Biochemist: The target is a DUF4019 domain-containing protein from Gammaproteobacteria, and the binder is an 86-residue minibinder.
Target sequence: MYRLTIFLMLLSANTYANDAGVTSVYLEFESAYLSNDVEKFEPWLHNEYTLVQSLNVPDIGKDSRSVTKEQLLGAMKMMGKPSSMPQSSGDSVEILNQTDETFCAASTTLNRTTVSGLNYEEKEVRKVCFSRDDKKYLATTHEIDVFYKKL
Starting binder: MSEEEKKKKRVRITFFSEDLPPFPSPNYVLNIEDMSEEEIEKKVTDLVKKVKKRMKEKGIKLMPFAKVSYNNEEIAKIVDKVLKED

Modelled complex:
Amino acid sequence: MYRLTIFLMLLSANTYANDAGVTSVYLEFESAYLSNDVEKFEPWLHNEYTLVQSLNVPDIGKDSRSVTKEQLLGAMKMMGKPSSMPQSSGDSVEILNQTDETFCAASTTLNRTTVSGLNYEEKEVRKVCFSRDDKKYLATTHEIDVFYKKL
Amino acid sequence: MSEEEKKKKRVRITFFSEDLPPFPSPNYVLNIEDMSEEEIEKKVTDLVKKVKKRMKEKGIKLMPFAKVSYNNEEIAKIVDKVLKED
């Protein structure tokens, strides 16, 4: 009977389309965040948006800070936007906890960095959760965890 | 082209200040593909000087060092040198 086969194909298409759609939402958000452009970034923010930033340094431990929407926008305004900042590169993006109204996206980046003459492997784990408001997604929680390993 | 080769064509410079929250820190990505060492040094120096001027106009003092991503120690030396200049 053909009905089960057609149903399975439609399910696959729907799941695939949803992932591609919300992945683009996350990538556009990340680009706006990196731009330091308040006019581009502020429209993405839920009224209760928060950013939690953590640094993990070997033998020292974890230091975390919570940044409110107002603090973050204020910092962006103070720093100003760069005239030619490139958009974020597309690393692997994982979609989590997706419902009709919400989803989270996570991405991990490995870099080698130099700070004050010392070289590190830097692992940056980013997670953003979104809630749909009318026909657009707004960021509600934003987490950036950075891990350093001396090279 | 591998991901590591792509990273060698770009550098990210992140600046710090006690007058700003530690995140988000002002950062800039430079395309250095096909540039000579002299061209890179000039472009990095000009960027750092421009950032210093912008921050000075806003009353923000930058730390005398920055974070340089994508494994470029020579650029990191240039950045720190310019940040330490008055």
């Amino acid at each position: 009977m053909y009905r089960l086969t057609i149903f399975l194909m439609l399910l696959s298409a729907n799941t695939y389309a949803n992932d591609a759609g919300v992945t683009s939402v996350y990538l556009e958000f990340e680009s706006a965040y990196l731009s330091n452009d308040v006019e581009k970034f502020e429209p993405w923010l839920h009224n209760e948006y928060t950013l939690v930033q953590s640094l993990n340094v070997p033998d020292i431990g974890k230091d975390s800070r919570s940044v409110t929407k107002e603090q973050l926008l204020g910092a962006m305004k103070m720093m100003g936007k760069p005239s030619s900042m490139p958009q974020s590169s597309g690393d692997s993006v994982e979609i989590l906890n997706q419902t009709d109204e919400t989803f989270c996206a996570a991405s991990t980046t490995l870099n080698r960095t130099t700070v004050s003459g010392l070289n590190y492997e830097e692992k940056e784990v980013r997670k953003v959760c979104f809630s749909r408001d009318d026909k657009k997604y707004l960021a509600t929680t934003h987490e950036i965890d950075v891990f350093y390993k001396k090279l | 082209m591998s991901e590591e080769e792509k990273k060698k064509k770009r550098v990210r410079i992140t600046f710090f200040s006690e007058d700003l929250p530690p995140f988000p820190s002002p950062n800039y990505v430079l395309n250095i593909e096909d540039m000579s060492e002299e061209e890179i040094e000039k472009k990095v120096t000009d960027l750092v000087k421009k950032v210093k001027k912008r921050m000075k106009e806003k009353g923000i003092k930058l730390m005398p060092f920055a974070k340089v991503s994508y494994n470029n120690e020579e650029i990191a030396k240039i950045v720190d040198k310019v940040l330490k200049e008055d």
Structures and verdicts alike are a prediction model's view of the interface, not laboratory measurements. The first variant is Y70F, in the binder loop after strand 3. What does losing that hydroxyl do?

Structural biologist: Very little: by the score, the variant is level with the starting design, which stays the incumbent. Y70 packs on the target's N111 and pairs backbone to backbone with R112. F70 keeps both contacts and adds a backbone H-bond to N111. The likely reason for the tolerance is that the ring remains and the pairing with R112 doesn't depend on the side chain.

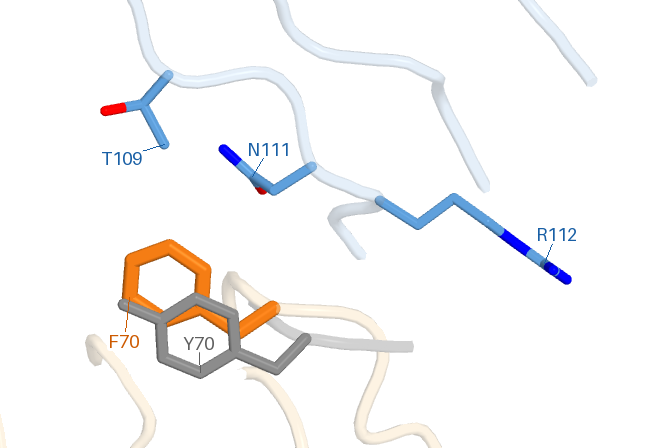
Close-up of Y70F, with the old side chain gray, the new one orange and target residues T109, N111 and R112 blue. In every panel, a dashed line is a polar contact in that particular model; the text goes by what most predictions agree on, which may be fewer bonds.

Biochemist: Next is A66T, in the loop leading into strand 3. A66 is small and only grazes the target's T114, V115 and S116. Is there room for threonine?

Structural biologist: The modelled interface deteriorates, so A66 stays. The model doesn't place T66 reliably against the target, and no other contact changes. Threonine is bulkier and more polar than alanine, which may suit this spot poorly, but the contacts alone can't confirm that.

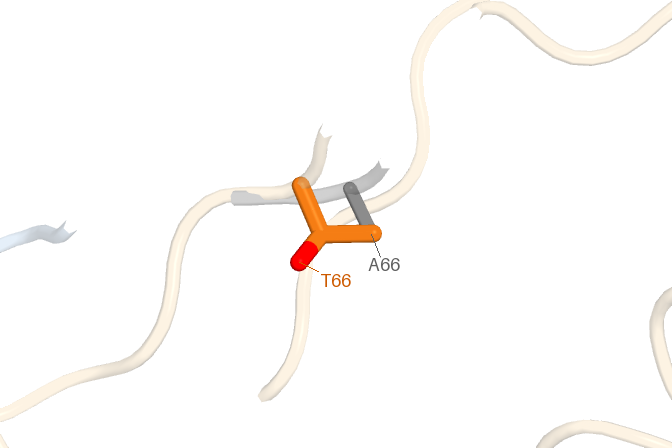
Close-up of A66T, where no target residue is close enough to be drawn.

Biochemist: What about V29L, in strand 2? V29 packs on the target's P86, and leucine is a slightly larger greasy side chain.

Structural biologist: It comes out even with the incumbent, so valine is kept. L29 has no reliably modelled position, so its contacts can't be compared with those of V29. Both side chains are nonpolar, which may be why the exchange costs nothing by the score.

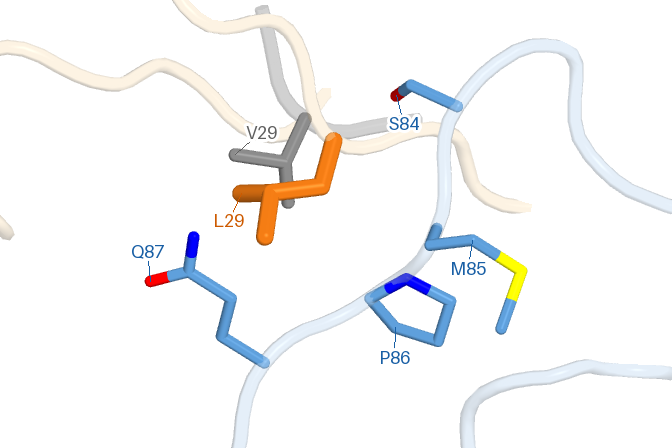
Close-up of V29L, with target residues S84, M85, P86 and Q87.

Biochemist: One residue earlier in the same strand is Y28, whose ring packs on the target's P82. The variant is Y28E, an acid in place of an aromatic.

Structural biologist: This one is superior by the score and becomes the incumbent. The packing on P82 gives way to contact with the target's S83, where the E28 side chain H-bonds to both the backbone and the side chain. V29 loses its packing on P86 in the process. The gain probably reflects a polar side chain meeting a polar serine.

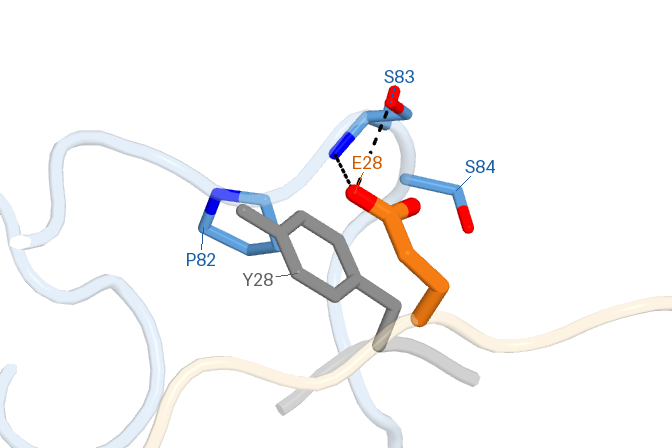
Close-up of Y28E, with target residues P82, S83 and S84.

Biochemist: With E28 in place, the neighbouring N27 is replaced: N27Y. The asparagine only brushes the target's P82 and P86.

Structural biologist: The replacement is expected to enhance affinity, and Y27 joins E28 in the incumbent. Y27 packs on both prolines, and its side chain H-bonds to the backbone of the target's L34. Elsewhere, the binder's R10 gains an H-bond to the backbone of M85, and P21 packs on M78. A large aromatic that also carries a hydroxyl seems to use this site better than a small amide.

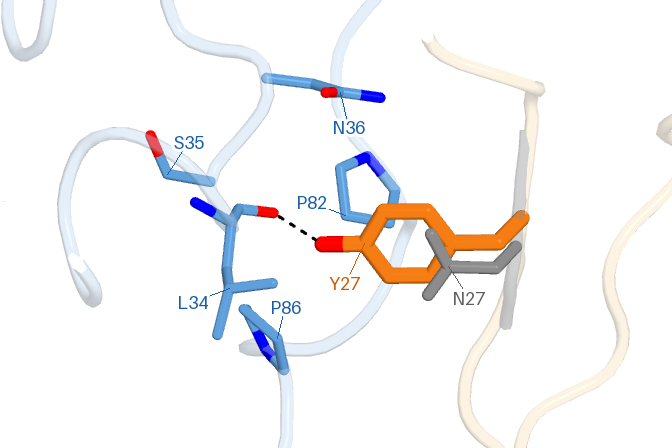
Close-up of N27Y, with target residues L34, S35, N36, P82 and P86.

Biochemist: Then does an even larger aromatic do more? The variant is Y27W.

Structural biologist: It is inferior by the score, and Y27 stays. W27 still packs on P82 and P86, and on L34 too, but the side-chain H-bond to the L34 backbone is gone. R10 also loses its H-bond to M85 and its packing on Q87. Ring size alone doesn't appear to be enough here; the tyrosine hydroxyl probably matters.

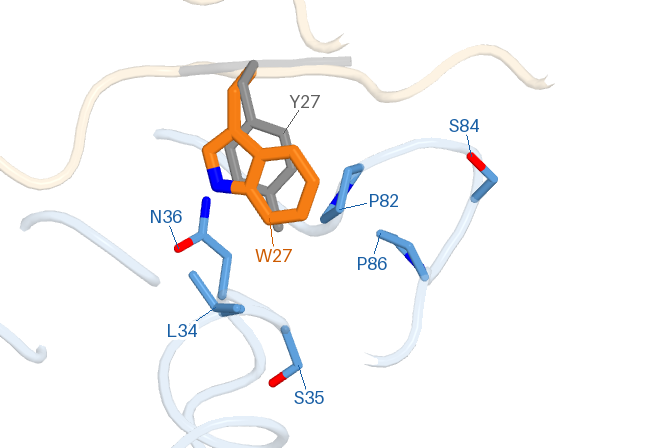
Close-up of Y27W, with target residues L34, S35, N36, P82, S84 and P86.

Biochemist: Y27F tests the hydroxyl more directly, but it arrives with S25T, in the loop just before strand 2. S25 lightly touches the target's N36 and M79.

Structural biologist: The double variant is predicted to bind less well than the incumbent, which is unchanged. F27 packs on N36, P82 and P86 but can't make the H-bond to L34. T25 keeps only a light touch on M79. The missing hydroxyl is a plausible cause, as with W27, though S25T may share the blame.

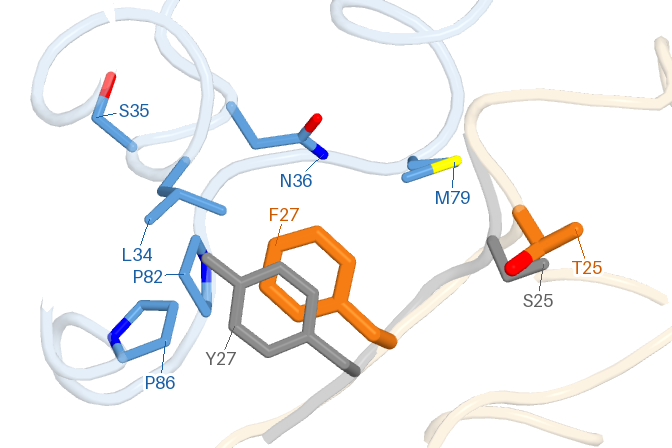
Close-up of S25T/Y27F, with target residues L34, S35, N36, M79, P82 and P86.

Biochemist: S25T returns in the next variant, this time with E28A. What is left at position 28 without the acid?

Structural biologist: Not much, and the modelled interface deteriorates sharply. A28 only grazes S83, so both H-bonds and the packing on P82 disappear. Further away, N71 loses its backbone pairing with the target's R112. Alanine is too short and nonpolar to replace what E28 does, which probably contributes, but the pair doesn't separate that from the effect of T25. The incumbent stands.

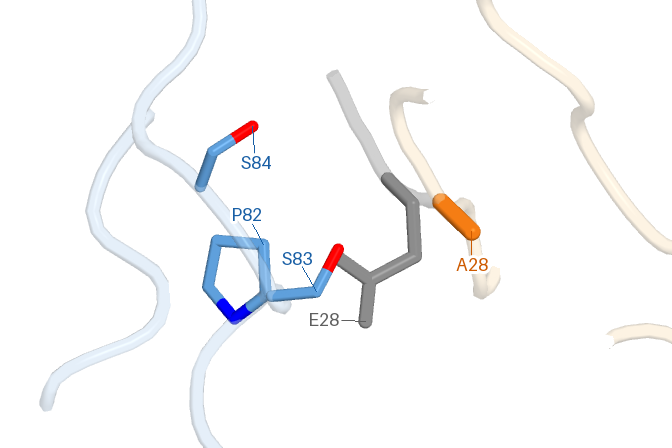
Close-up of E28A from the S25T/E28A variant, with target residues P82, S83 and S84.

Biochemist: Another acid, E73 in helix 3, H-bonds to the target's N119 and packs on it. The variant is E73A.

Structural biologist: The score barely distinguishes it from the incumbent, which keeps E73. A73 loses both contacts with N119 and only skims T114. The contacts would suggest a cost, yet none is predicted, so this H-bond seems to add little.

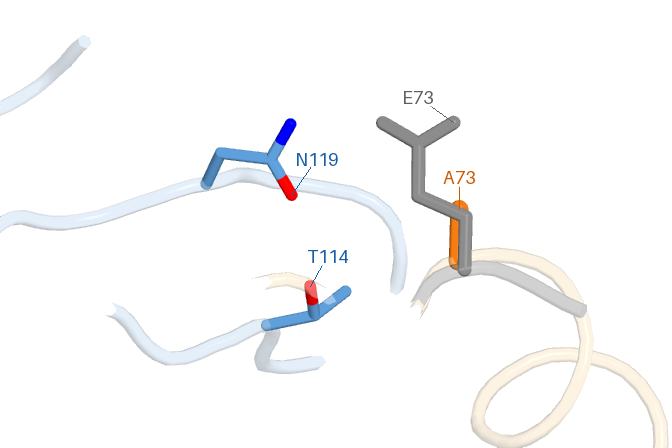
Close-up of E73A, with target residues T114 and N119.

Biochemist: F65 sits in the loop before strand 3, packed on the target's V115 and S116. What does a positive charge do there, in F65R?

Structural biologist: It is expected to reduce affinity, so F65 remains. R65 of the binder only skims V115 and S116. K58 gains packing on M78, while P21 loses its own. A charged, flexible side chain is probably a poorer partner for V115 than an aromatic ring.

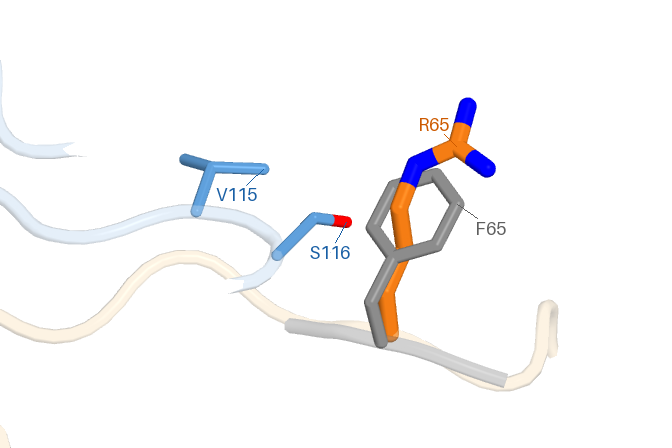
Close-up of F65R, with target residues V115 and S116.

Biochemist: Now a pair, R12W/E28F. R12, in strand 1, lightly touches the target's L34 and P86; E28 is the acid at S83.

Structural biologist: The pair falls short of the incumbent by the score. W12 finds no steady contact with the target, and F28 only brushes S83, losing both H-bonds and the packing on P82. R10 also lets go of M85 and Q87. A nonpolar ring can't replace the acid's H-bonds, a likely part of the loss, though W12 can't be excluded.

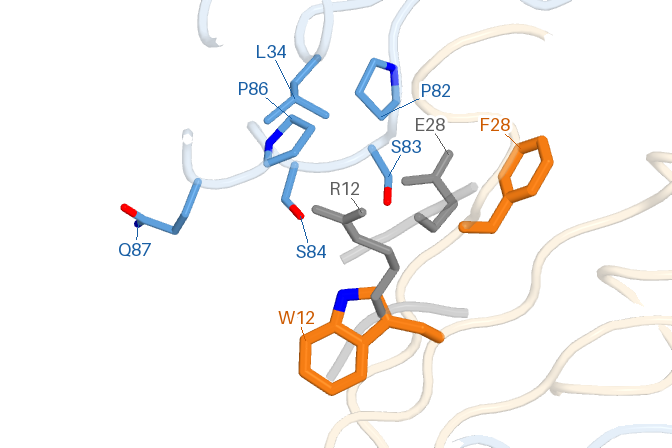
Close-up of R12W/E28F, with target residues L34, P82, S83, S84, P86 and Q87.

Biochemist: Tyrosine has a hydroxyl, so consider E28Y together with F23Y. F23 is in the loop before strand 2, packed on the target's Q53, R65 and V67.

Structural biologist: The modelled interface is worse again, and neither replacement is kept. Y28 packs on P82 and S83, but its side-chain H-bond now goes to the backbone of M79 rather than to S83. Y23 keeps its packing on Q53 but not on R65 or V67. The lost H-bonds to S83 fit the earlier advantage of E28 over Y28, but the share due to Y23 is unknown.

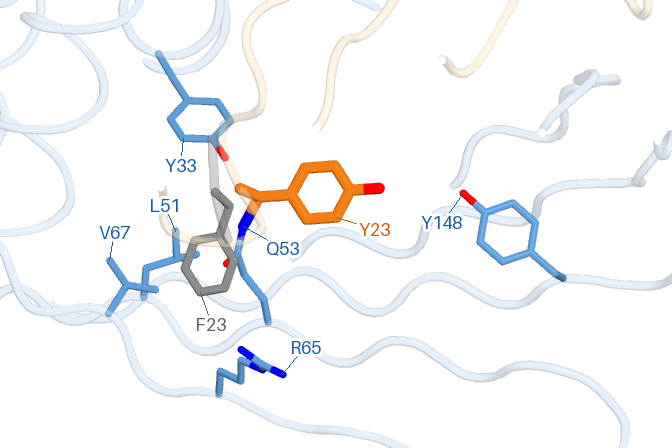
Close-up of F23Y from the F23Y/E28Y variant, with target residues Y33, L51, Q53, R65, V67 and Y148.

Biochemist: Strand 3 comes next, with A66V/K67A. K67 packs on the target's T113 and V115 and forms a salt bridge with E122.

Structural biologist: The predicted loss is large, and the incumbent is untouched. Neither V66 nor A67 has a reliably modelled position. Alanine has no charge to offer E122, so the lost salt bridge is a reasonable suspect, with V66 possibly adding to the damage.

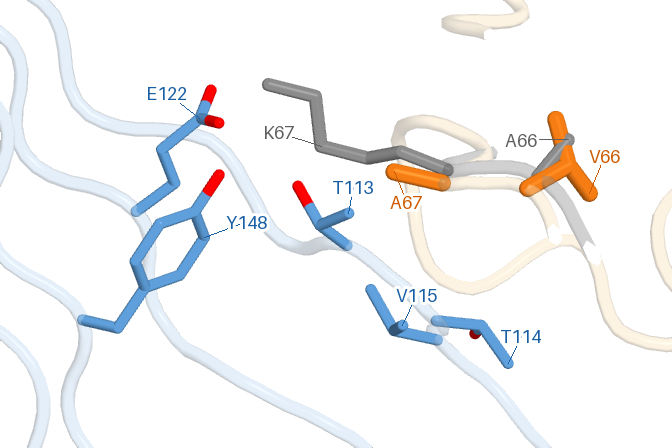
Close-up of A66V/K67A, with target residues T113, T114, V115, E122 and Y148.

Biochemist: The following pair is K7Y/A76E. K7, in helix 1, lightly touches the target's Q87, S89 and G90; A76, in helix 3, packs on T114.

Structural biologist: This variant is far inferior by the score. Y7 ends up skimming L110 and N111 instead. E76 still packs on T114 and adds a side-chain H-bond to the S116 backbone, but F65 loses S116 and P21 loses A75. The new H-bond evidently doesn't compensate, and the contacts don't show which replacement does the harm. K7 and A76 stay.

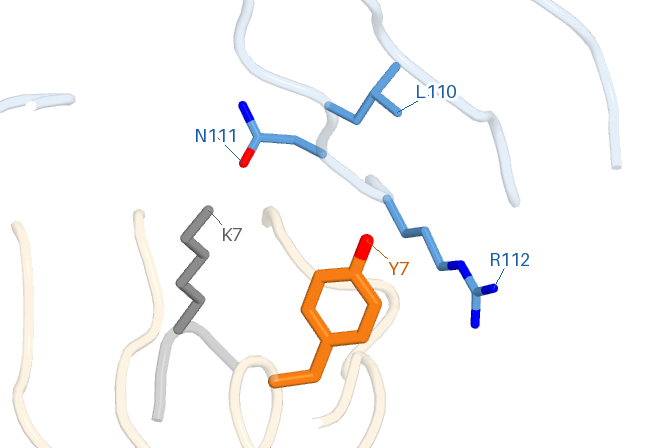
Close-up of K7Y from the K7Y/A76E variant, with the old binder laid onto the new pose and target residues L110, N111 and R112.

Biochemist: Two loop positions change together in S25G/F65Y: a smaller residue at 25, and an aromatic with a hydroxyl at 65.

Structural biologist: The modelled interface improves, and both replacements enter the incumbent. G25 makes a backbone H-bond to the target's N36, where S25 made only light contact. Y65 packs on V115 and S116 just as F65 did. The new H-bond is the clearer local gain, but the pair doesn't show how the credit divides.

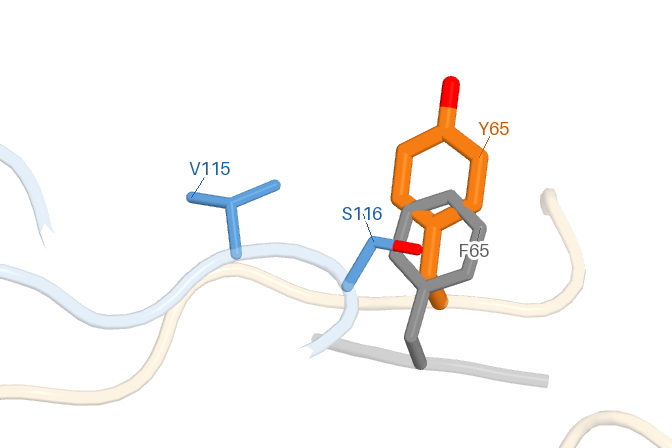
Close-up of F65Y from the S25G/F65Y variant, with target residues V115 and S116.

Biochemist: Back to K67, now alone, with K67Y. Can an H-bonding aromatic stand in for the lysine?

Structural biologist: Not fully: the variant is expected to reduce affinity, so K67 stays. Y67 packs on T113, V115 and E122 as the lysine did, and H-bonds to E122. What it lacks is the positive charge, and losing the salt bridge to that acid probably explains the drop.

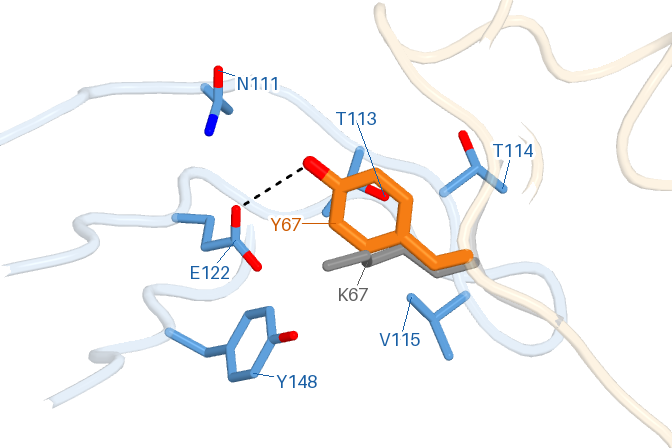
Close-up of K67Y, with target residues N111, T113, T114, V115, E122 and Y148.

Biochemist: And K7R, in helix 1? The charge is kept, but the side chain is larger. K7 in the incumbent only grazes S89.

Structural biologist: It is superior by the score, and R7 is carried forward. R7 packs on the target's Q87, and N71 regains its backbone pairing with R112. The larger side chain probably covers more of the target here.

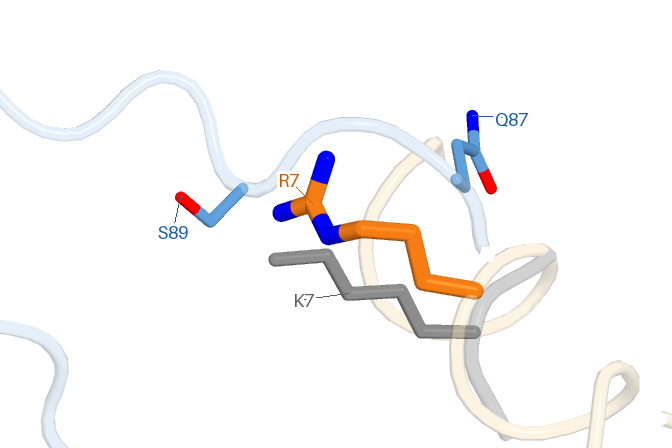
Close-up of K7R, with target residues Q87 and S89.

Biochemist: Two loop residues change in F16M/P24L. F16 lightly touches the target's V115, and P24 packs on Y33 and L34.

Structural biologist: The pair is predicted to weaken the interface, so both originals stay. M16 touches V115 as lightly as F16 did. L24 leaves Y33 and L34 for L72 and M79, while L20 loses A75 and M79, and P21 loses M79. That rearrangement may be the cost, but neither replacement can be blamed on its own.

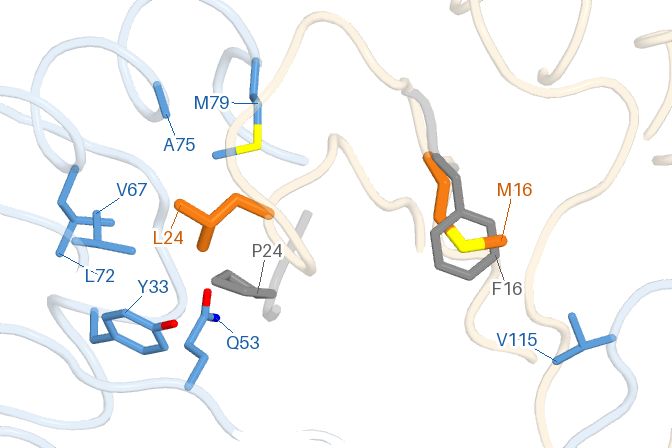
Close-up of F16M/P24L, with the old binder laid onto the new pose and target residues Y33, Q53, V67, L72, A75, M79 and V115.

Biochemist: Last, G25T puts a branched side chain where the glycine H-bonds to N36 through its backbone.

Structural biologist: The modelled interface deteriorates badly, and G25 stays. T25 only skims N36 and M79, and the backbone H-bond is gone. R7 also loses Q87, L20 loses A75 and P21 loses M79. The added bulk probably disfavours the close approach that glycine allows.

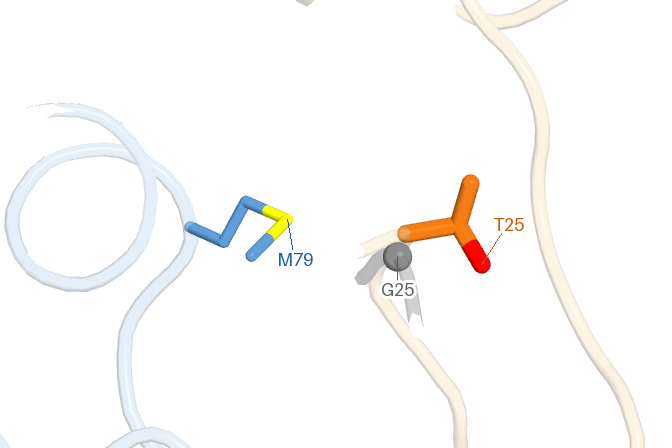
Close-up of G25T, with target residue M79.

Biochemist: Which design is best overall, and what does this target want from a binder?

Structural biologist: The best is the K7R variant, which carries K7R, S25G, N27Y, Y28E and F65Y and is far superior to the start by the score.
Final binder: MSEEEKRKKRVRITFFSEDLPPFPGPYEVLNIEDMSEEEIEKKVTDLVKKVKKRMKEKGIKLMPYAKVSYNNEEIAKIVDKVLKED

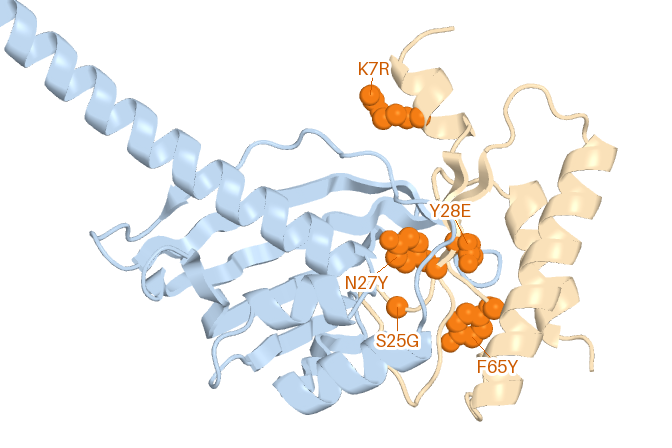
The whole final complex, with the target pale blue, the binder pale orange and the side chains that differ from the start as orange spheres.

Structural biologist: The predictions favor a division of labour along the binder. At 27, they favor tyrosine, which packs on P82 and P86 and H-bonds to the L34 backbone; asparagine and tryptophan each do worse alone, and phenylalanine does worse alongside S25T. At 28, they favor glutamate facing S83. Tyrosine is inferior there on its own, and alanine, phenylalanine and tyrosine all lose in pairs.

Position 25 favors glycine over threonine, while its edge over serine is less certain because F65Y came with it. Position 67 wants a positive charge opposite E122, and 65 wants an aromatic rather than arginine, with tyrosine versus phenylalanine unresolved. At 7, arginine beats lysine. Position 66 is best left as alanine, since threonine loses there and valine fails in a pair.

Y70F, V29L and E73A change little, so those positions look tolerant of these particular replacements. The main things to avoid are bulk at 25, loss of the acid at 28 and loss of the charge at 67. Extra contacts elsewhere don't reliably make up for any of these in the predictions.